Client: What surface of the target does this nanobody cover?

Consultant: A mostly helical patch and a neighbouring loop on the restriction endonuclease type IV Mrr domain-containing protein from Methanohalobium evestigatum. All the structures and outcomes we discuss are computed predictions, not measurements.

Client: Here is the target: MNITHQNFESMLWKELLQEVENYYKNRGYHVQRIPGIDTGADLLATLEGVEKVSIKICSREFASVSTVHEVSSAKIYYRCDRAEIINTEPFSKEVELLADVIDVKLINRNELGNIVEKY

And here is the starting nanobody: QVQLQESGGGLVQAGGSLRLSCVASGRTYSDLFDVWFRQAPGKERKFVAAIYFEYSSSAESVKGRFTISRDNAKNTVHLQMNSLKPEDTAVYYCHSADVKGGKQYWGKGTQVTVSS

The predicted pose of the binder on its target:
């Protein structure tokens, strides 16, 4: 069986998705995986009585303007309080500027310890 | 009060094109985040394309085929849909958010049906 580049990246993405899901579950959130494409978000994390978060997971690719628009659109559709992108790669200046304006939080995977400290 | 009205939907053959329009009535602020969503029968509503000033994007399933644009003078957002496929069949909704004002609005939707 030949492992293609796309299959390898899919495995890494699934590992990051699980890591983020576990992070939120361990902090009391109910986490839903959103299957399929064009949903705008990969996870919805709900802390009852507090907040709902739309989350987009990117692995091994730079998040793009499209990524920011997608997760913000999911925030609208799922009626979330905030939106975030969790990525393994650096964010470009263009993406940082857009995300700041339309209120999308950008989190690099190497900052996952900082997520824990927010409690 | 701002209201959004979609138009341009209809029945089209696979491989064809349609141009959807979403006209906002009332005042429009300059910081508009506009999105097209679509919903196929029995399915969840999904992202199609979005625009904020010069930044535009489209969902992966329509990339290269659909283009969003905005005419601020006419308070209108367009969705140019080319190379249509039966899987594009859905009700298309426009949504507009005023980023600074915190207000957002939905249109009532327009049906697009693509026959094979």
């Amino acid at each position: 069986m030949n492992i293609t580049h796309q299959n390898f990246e899919s495995m890494l993405w699934k590992e990051l998705l699980q890591e983020v899901e576990n992070y939120y579950k361990n902090r009391g959130y109910h986490v839903q995986r959103i299957p399929g494409i064009d949903t705008g978000a990969d996870l919805l994390a709900t802390l009852e009585g507090v907040e709902k978060v739309s989350i987009k997971i990117c692995s091994r690719e730079f998040a793009s303007v499209s990524t920011v628009h997608e997760v913000s659109s999911a925030k609208i559709y799922y009626r979330c309080d905030r939106a975030e992108i969790i990525n393994t790669e650096p964010f470009s200046k263009e993406v940082e500027l857009l995300a700041d304006v339309i209120d999308v939080k950008l989190i690099n995977r190497n900052e996952l310890g900082n997520i824990v400290e927010k409690y | 009060q701002v209201q959004l009205q979609e138009s341009g939907g209809g029945l089209v053959q696979a491989g064809g094109s349609l141009r959807l329009s979403c006209v906002a009535s009332g005042r429009t602020y300059s910081d508009l985040f506009d999105v097209w969503f679509r919903q196929a029968p029995g399915k969840e509503r999904k992202f199609v394309a979005a625009i904020y000033f010069e930044y535009s994007s489209s969902a992966e399933s329509v990339k290269g085929r659909f283009t969003i644009s905005r005419d601020n003078a006419k308070n209108t957002v367009h969705l140019q849909m080319n190379s249509l496929k039966p899987e594009d069949t859905a009700v298309y909704y426009c949504h507009s958010a005023d980023v600074k004002g915190g207000k957002q609005y939905w249109g009532k939707g327009t049906q697009v049906t693509v026959s094979s």

How do they meet?

Consultant: We number sequentially along each chain, without an antibody scheme. The binder's framework lies against target Asp38, Glu70, Ser73 and Tyr77. CDR2 covers the area around target Val65, His69 and Leu98, while CDR1 and CDR3 reach target Ile76. Each variant is made from, and compared with, the best design so far, which we call the template.

Client: What does Phe33Gln + Ala50His + Ser56Trp do?

Consultant: Phe33 in CDR1 rests against target His69, Ser72 and Ile76. In CDR2, Ala50 meets that same histidine, and Ser56 grazes it and target Val65. The modelled interface deteriorates sharply, leaving no reliable pose. Two larger side chains may crowd the histidine, though losing the phenyl ring could also matter.

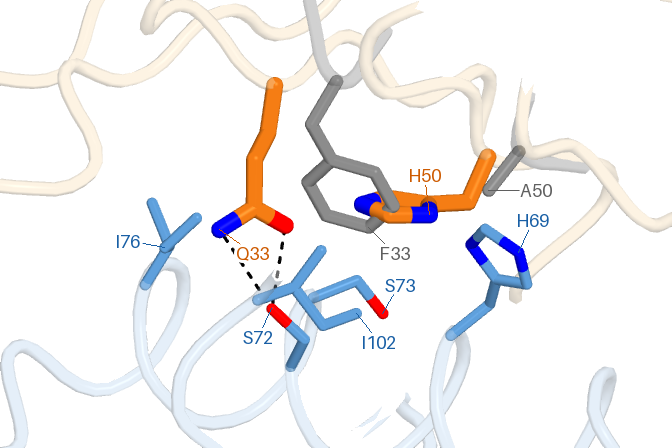
Phe33Gln and Ala50His near target His69, Ser72 and Ile76, with old side chains gray, new ones orange and target residues blue. These views use one predicted model apiece and draw its polar contacts as dashes; the text goes by what most predictions agree on, which may be fewer bonds.

Client: How about Phe33Leu + Gly102Leu?

Consultant: Binder Phe33 again starts on target His69, Ser72 and Ile76, while Gly102 in CDR3 has no lasting contact. This variant is predicted to bind more tightly and becomes the template.

Binder Leu33 sits against target Ser72 and Ser73, and Leu102 finds no steady partner. Binder Phe47, Ser57 and Ala97 gain contact with target His69, Val65 and Ile76, respectively. Meanwhile, framework Phe37 and Phe47 leave target Ser73, and Arg45 loses its backbone hydrogen bond to target Tyr77. A smaller hydrophobic residue at 33 may let the surfaces settle differently, but neither edit is tested alone.

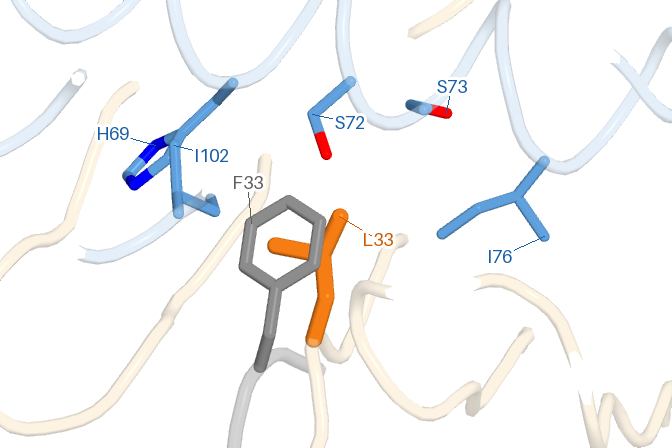
Phe33Leu beside target His69, Ser72, Ser73 and Ile76.

Client: And Ala50Gly + Ser58Met + Gly101Thr?

Consultant: In CDR2, Ala50 contacts target His69 and Ser58 makes a backbone hydrogen bond to target Ser66. Gly101 in CDR3 brushes target Ile76. The predicted effect is strongly negative, and the binder cannot be placed with confidence. Removing alanine's methyl group might leave a gap, and moving glycines around could alter backbone shape.

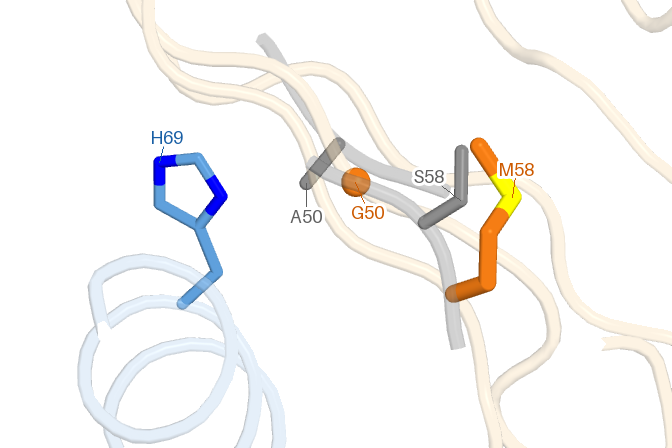
Ser58Met and Ala50Gly with target His69.

Client: What happens with Leu32Ile + Ser56Asn?

Consultant: Leu32 in CDR1 has no steady contact, and binder Ser56 only skims target Val65 and His69. The modelled interaction gets weaker. The replacements touch much what their predecessors do, but elsewhere binder Tyr52 gains contact with target His69 and Leu98, while binder Val99 loses its backbone hydrogen bond to target Lys75. That loss may outweigh the added packing.

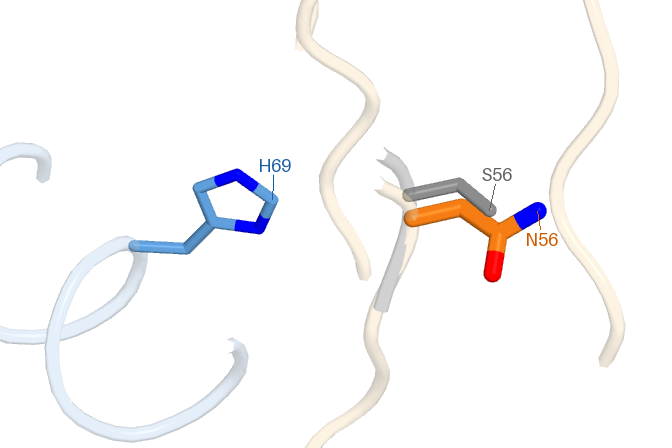
Ser56Asn next to target His69.

Client: What about Tyr52Gln + Tyr55Phe + Ser57Thr?

Consultant: All lie in CDR2. Tyr52 leans on target Val101 and Ile102, Tyr55 on target Val65 and Leu98. Ser57 touches target Val65 and Ser66 and hydrogen-bonds to His69. The variant is predicted to bind far more weakly, with no dependable arrangement. Glutamine may cover the hydrophobic patch poorly, but the missing hydroxyl at 55 or added branch at 57 could contribute.

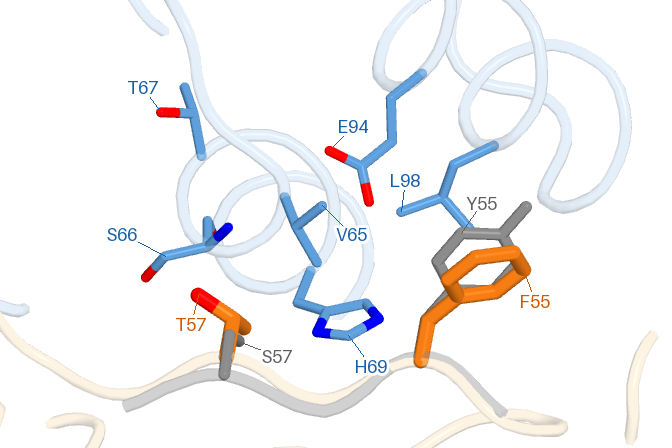
Tyr55Phe and Ser57Thr overlaid on the template's pose, near target Val65, Ser66, His69 and Leu98.

Client: How does Ser30Asp + Lys100Ser fare?

Consultant: Ser30 in CDR1 has no regular partner, and Lys100 in CDR3 only just reaches target Lys75 and Asp103. The modelled interface deteriorates greatly, and no trustworthy pose remains. Both edits make the binder more negative, but such sparse contacts do not explain the result.

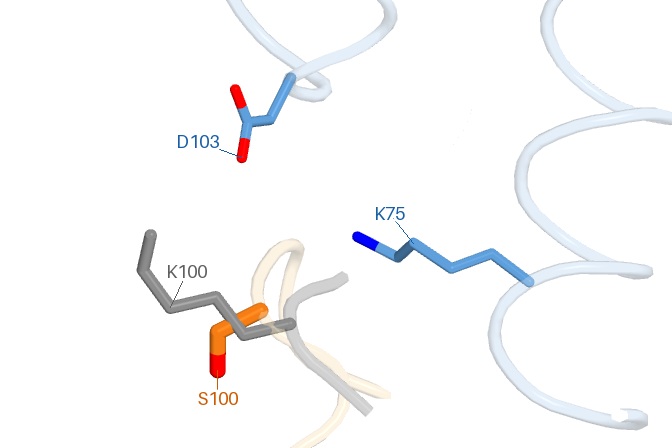
Lys100Ser with target Lys75 and Asp103.

Client: And Ser57Tyr + Val99Trp?

Consultant: Binder Ser57 hydrogen-bonds to target His69. Val99 in CDR3 rests on target Ile102 and makes the backbone bond to Lys75. The modelled interaction gets much weaker, and the new contacts are uncertain. Large aromatic rings plausibly overfill one or both sites.

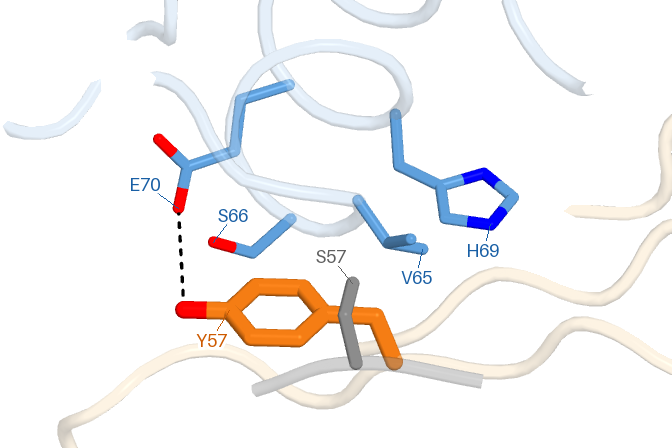
Ser57Tyr among target Val65, Ser66, His69 and Glu70.

Client: What comes of Leu32Asn + Leu33Val + Val99Leu?

Consultant: Binder Leu32 lacks a steady contact, Leu33 meets target Ser72 and Ser73, and Val99 meets target Lys75 and Ile102. The predicted effect is heavily negative, without a settled pose. Exchanging leucine and valine preserves hydrophobicity but changes reach and branching, which may spoil the fit. Asparagine could also disturb CDR1.

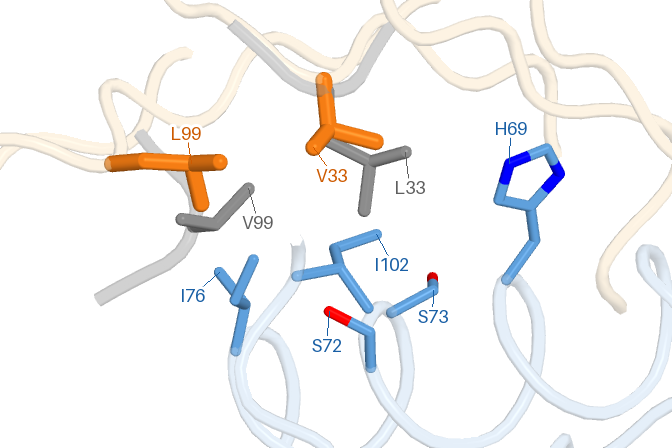
Leu33Val and Val99Leu laid onto the template's pose, near target Ser72, Ser73 and Ile102.

Client: What of Tyr52Arg + Ser56Arg + Ser57Asn?

Consultant: Binder Tyr52 covers target Val101 and Ile102, while both serines lie by target His69, with Ser57 bonded to it. Predicted binding is much weaker, and the binder's position is unclear. Two long, charged side chains probably suit this partly hydrophobic surface badly, and asparagine may not reproduce serine's hydrogen bond.

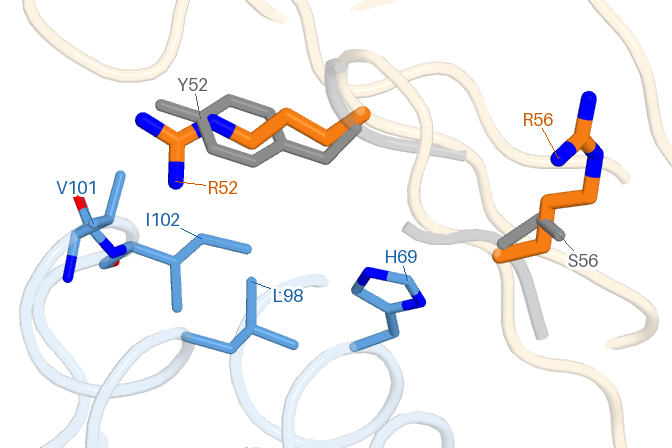
Tyr52Arg and Ser56Arg superimposed on the template's pose, with target His69, Leu98, Val101 and Ile102.

Client: And Leu33Phe + Tyr52Trp + Ser57Arg?

Consultant: Binder Leu33 touches target Ser72 and Ser73, Tyr52 target Val101 and Ile102, and Ser57 target Val65, Ser66 and His69. The modelled interface deteriorates severely, with no credible placement. Every replacement is larger, so crowding seems likely. Phenylalanine at 33 is compatible with the starting pose, which casts more suspicion on the CDR2 edits.

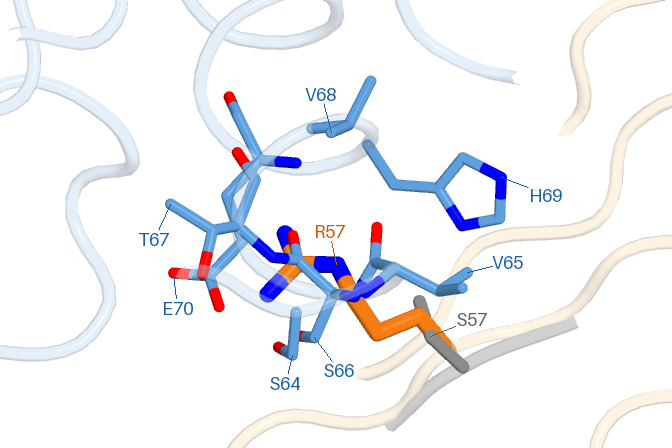
Ser57Arg overlaid on the template's pose, along target Ser64 to Glu70.

Client: How does Val35Leu + Ala50Leu + Tyr55Phe compare?

Consultant: Val35 in CDR1 grazes target Ser73. Binder Ala50 sits on target His69, and Tyr55 on target Val65 and Leu98. This variant is predicted to bind far more weakly, and its contacts cannot be assigned. The leucines may need more room than the target helix allows, although tyrosine's lost hydroxyl remains another candidate.

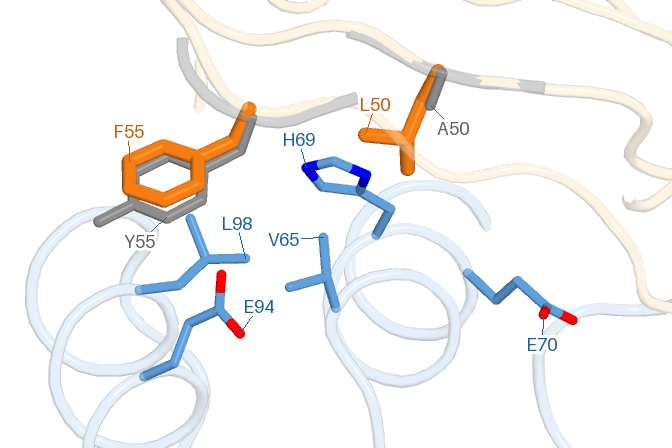
Tyr55Phe and Ala50Leu placed on the template's pose, beside target Val65, His69, Glu94 and Leu98.

Client: What about Ala50Leu + Ala97Phe + Val99Gln?

Consultant: Binder Ala50 meets target His69. In CDR3, Ala97 meets target Ile76, and Val99 target Lys75 and Ile102. The predicted effect is large and negative, with no firm pose. Bulk in place of either alanine could hold the surfaces apart, and polar glutamine may be a poor partner for isoleucine.

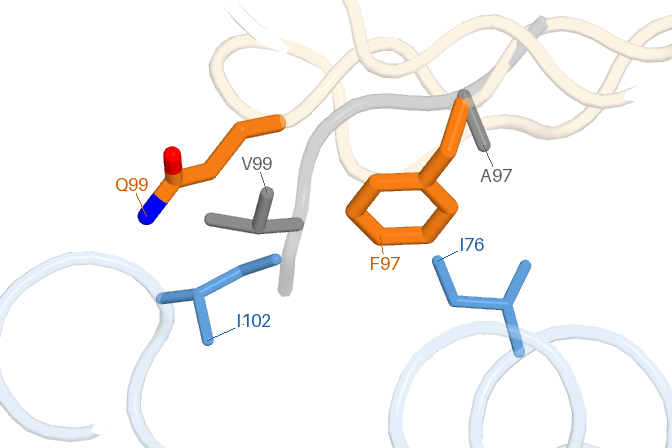
Val99Gln and Ala97Phe laid onto the template's pose, by target Ile76 and Ile102.

Client: And Val35Leu + Val99Ala?

Consultant: Binder Val35 lightly touches target Ser73, while Val99 engages target Lys75 and Ile102. The modelled interaction gets far weaker, and no convincing complex emerges. Alanine may be too short to reach the isoleucine, or leucine may fit poorly at 35.

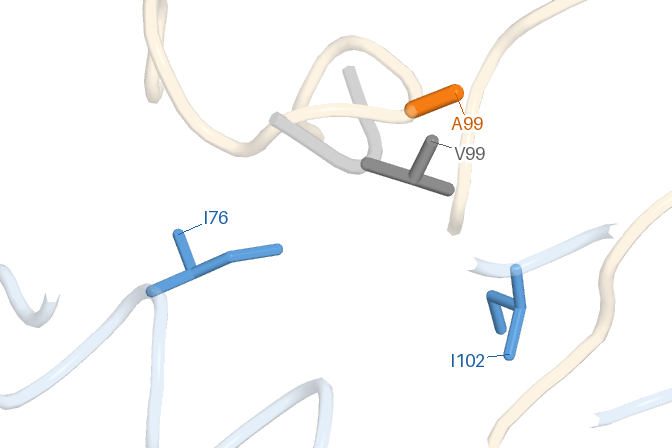
Val99Ala superimposed on the template's pose, near target Ile76 and Ile102.

Client: What does Ala50Val + Tyr55Arg do?

Consultant: Binder Ala50 lies against target His69, and Tyr55 against target Val65 and Leu98. The modelled interface deteriorates markedly, leaving the pose in doubt. Valine's branch could crowd the histidine, while arginine puts a charge where a ring covers hydrophobic side chains.

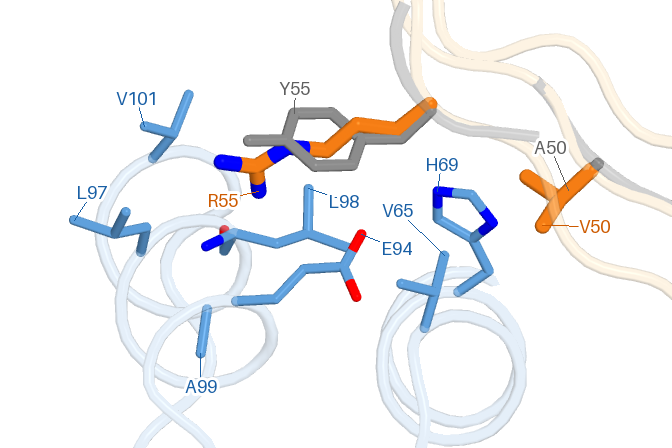
Tyr55Arg and Ala50Val overlaid on the template's pose, with target Val65, His69, Glu94 and Leu98.

Client: How about Tyr55Asn + Ser58Thr + Val99Glu?

Consultant: Binder Tyr55 covers target Val65 and Leu98, Ser58 bonds to target Ser66, and Val99 contacts target Lys75 and Ile102. Much weaker binding is predicted, with no reliable geometry. Polar replacements at 55 and 99 may forfeit hydrophobic packing, and threonine's share cannot be separated out.

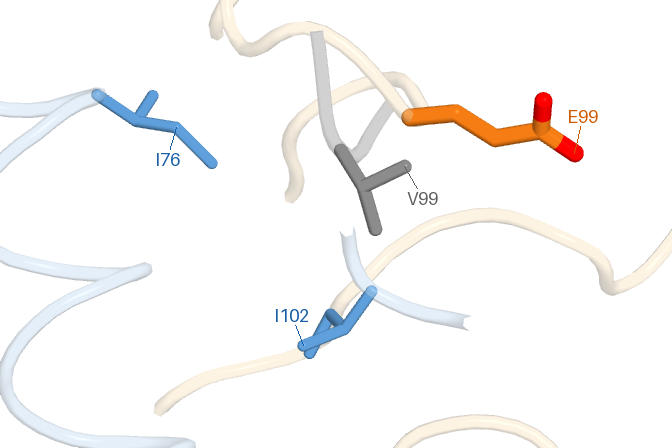
Val99Glu placed on the template's pose, beside target Ile76 and Ile102.

Client: And Phe53Gly + Glu54Gly + Lys100Ser?

Consultant: Phe53 and Glu54 in CDR2 have no steady contacts, and binder Lys100 brushes target Lys75 and Asp103. The modelled interface improves, making this the template. Binder Gly53 skims target Leu98, while Gly54 and Ser100 have no lasting partners. Binder Phe47 regains target Ser73, and Tyr52 gains a backbone hydrogen bond to target His69.

Glycines may let CDR2 bend to form that bond, though no edit is isolated. Lys100Ser also appears in the unfavorable pairing with Ser30Asp, so its companions evidently matter.

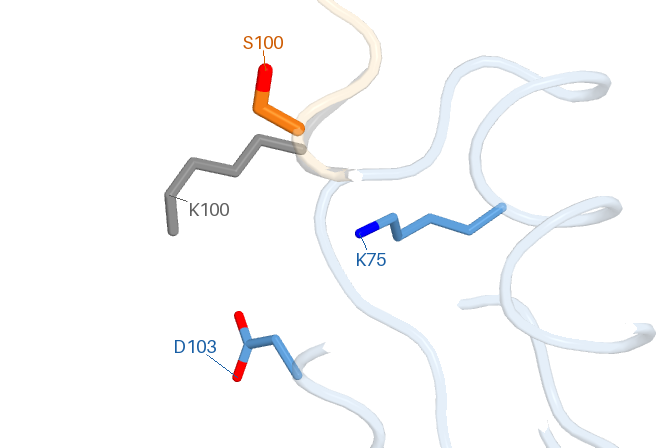
Lys100Ser near target Lys75 and Asp103.

Client: Which design is best overall?

Consultant: The one carrying Phe33Leu + Phe53Gly + Glu54Gly + Lys100Ser + Gly102Leu. It is predicted to bind far more tightly than the start, with a confidently modelled interface. Its sequence is: QVQLQESGGGLVQAGGSLRLSCVASGRTYSDLLDVWFRQAPGKERKFVAAIYGGYSSSAESVKGRFTISRDNAKNTVHLQMNSLKPEDTAVYYCHSADVSGLKQYWGKGTQVTVSS

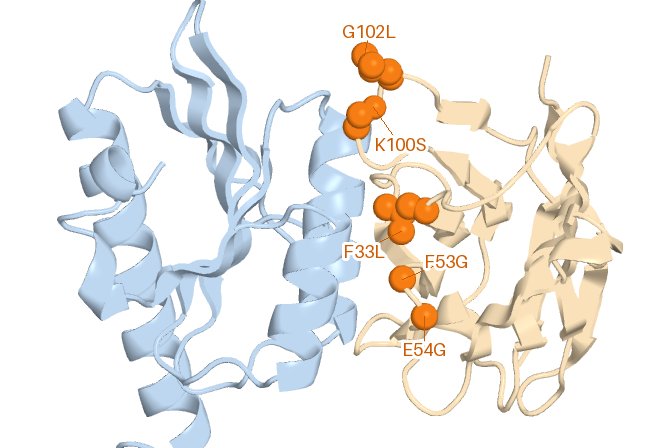
The whole final complex, with the target pale blue, the binder pale orange and side chains that differ from the start as orange spheres.

Client: So what does this target want from a binder?

Consultant: The predictions favor a close fit around target His69: small binder Ala50, hydrogen-bonding Ser57 and a backbone bond from Tyr52. They favor tyrosines at binder 52 and 55 over target Ile102, Val65 and Leu98, and modest hydrophobic residues nearby, with binder Leu33 on target Ser72 and Ser73, Ala97 on target Ile76, and Val99 on target Ile102. Backbone bonds also link binder Val99 to target Lys75 and binder Ser58 to target Ser66. Flexibility at binder 53 and 54 may help.

The framework carries much of the interface too, although no edit tests it. Its Lys46, Phe47 and Ser61 gather around target Asp38, and its Arg45 and Trp106 meet target Tyr77.

Because every variant combines edits, preferences at single positions remain inferences. With that limit, the predictions favor avoiding extra bulk at binder 50, 57 and 97, charged or amide side chains in place of those two tyrosines, and changes to the size or polarity of Val99.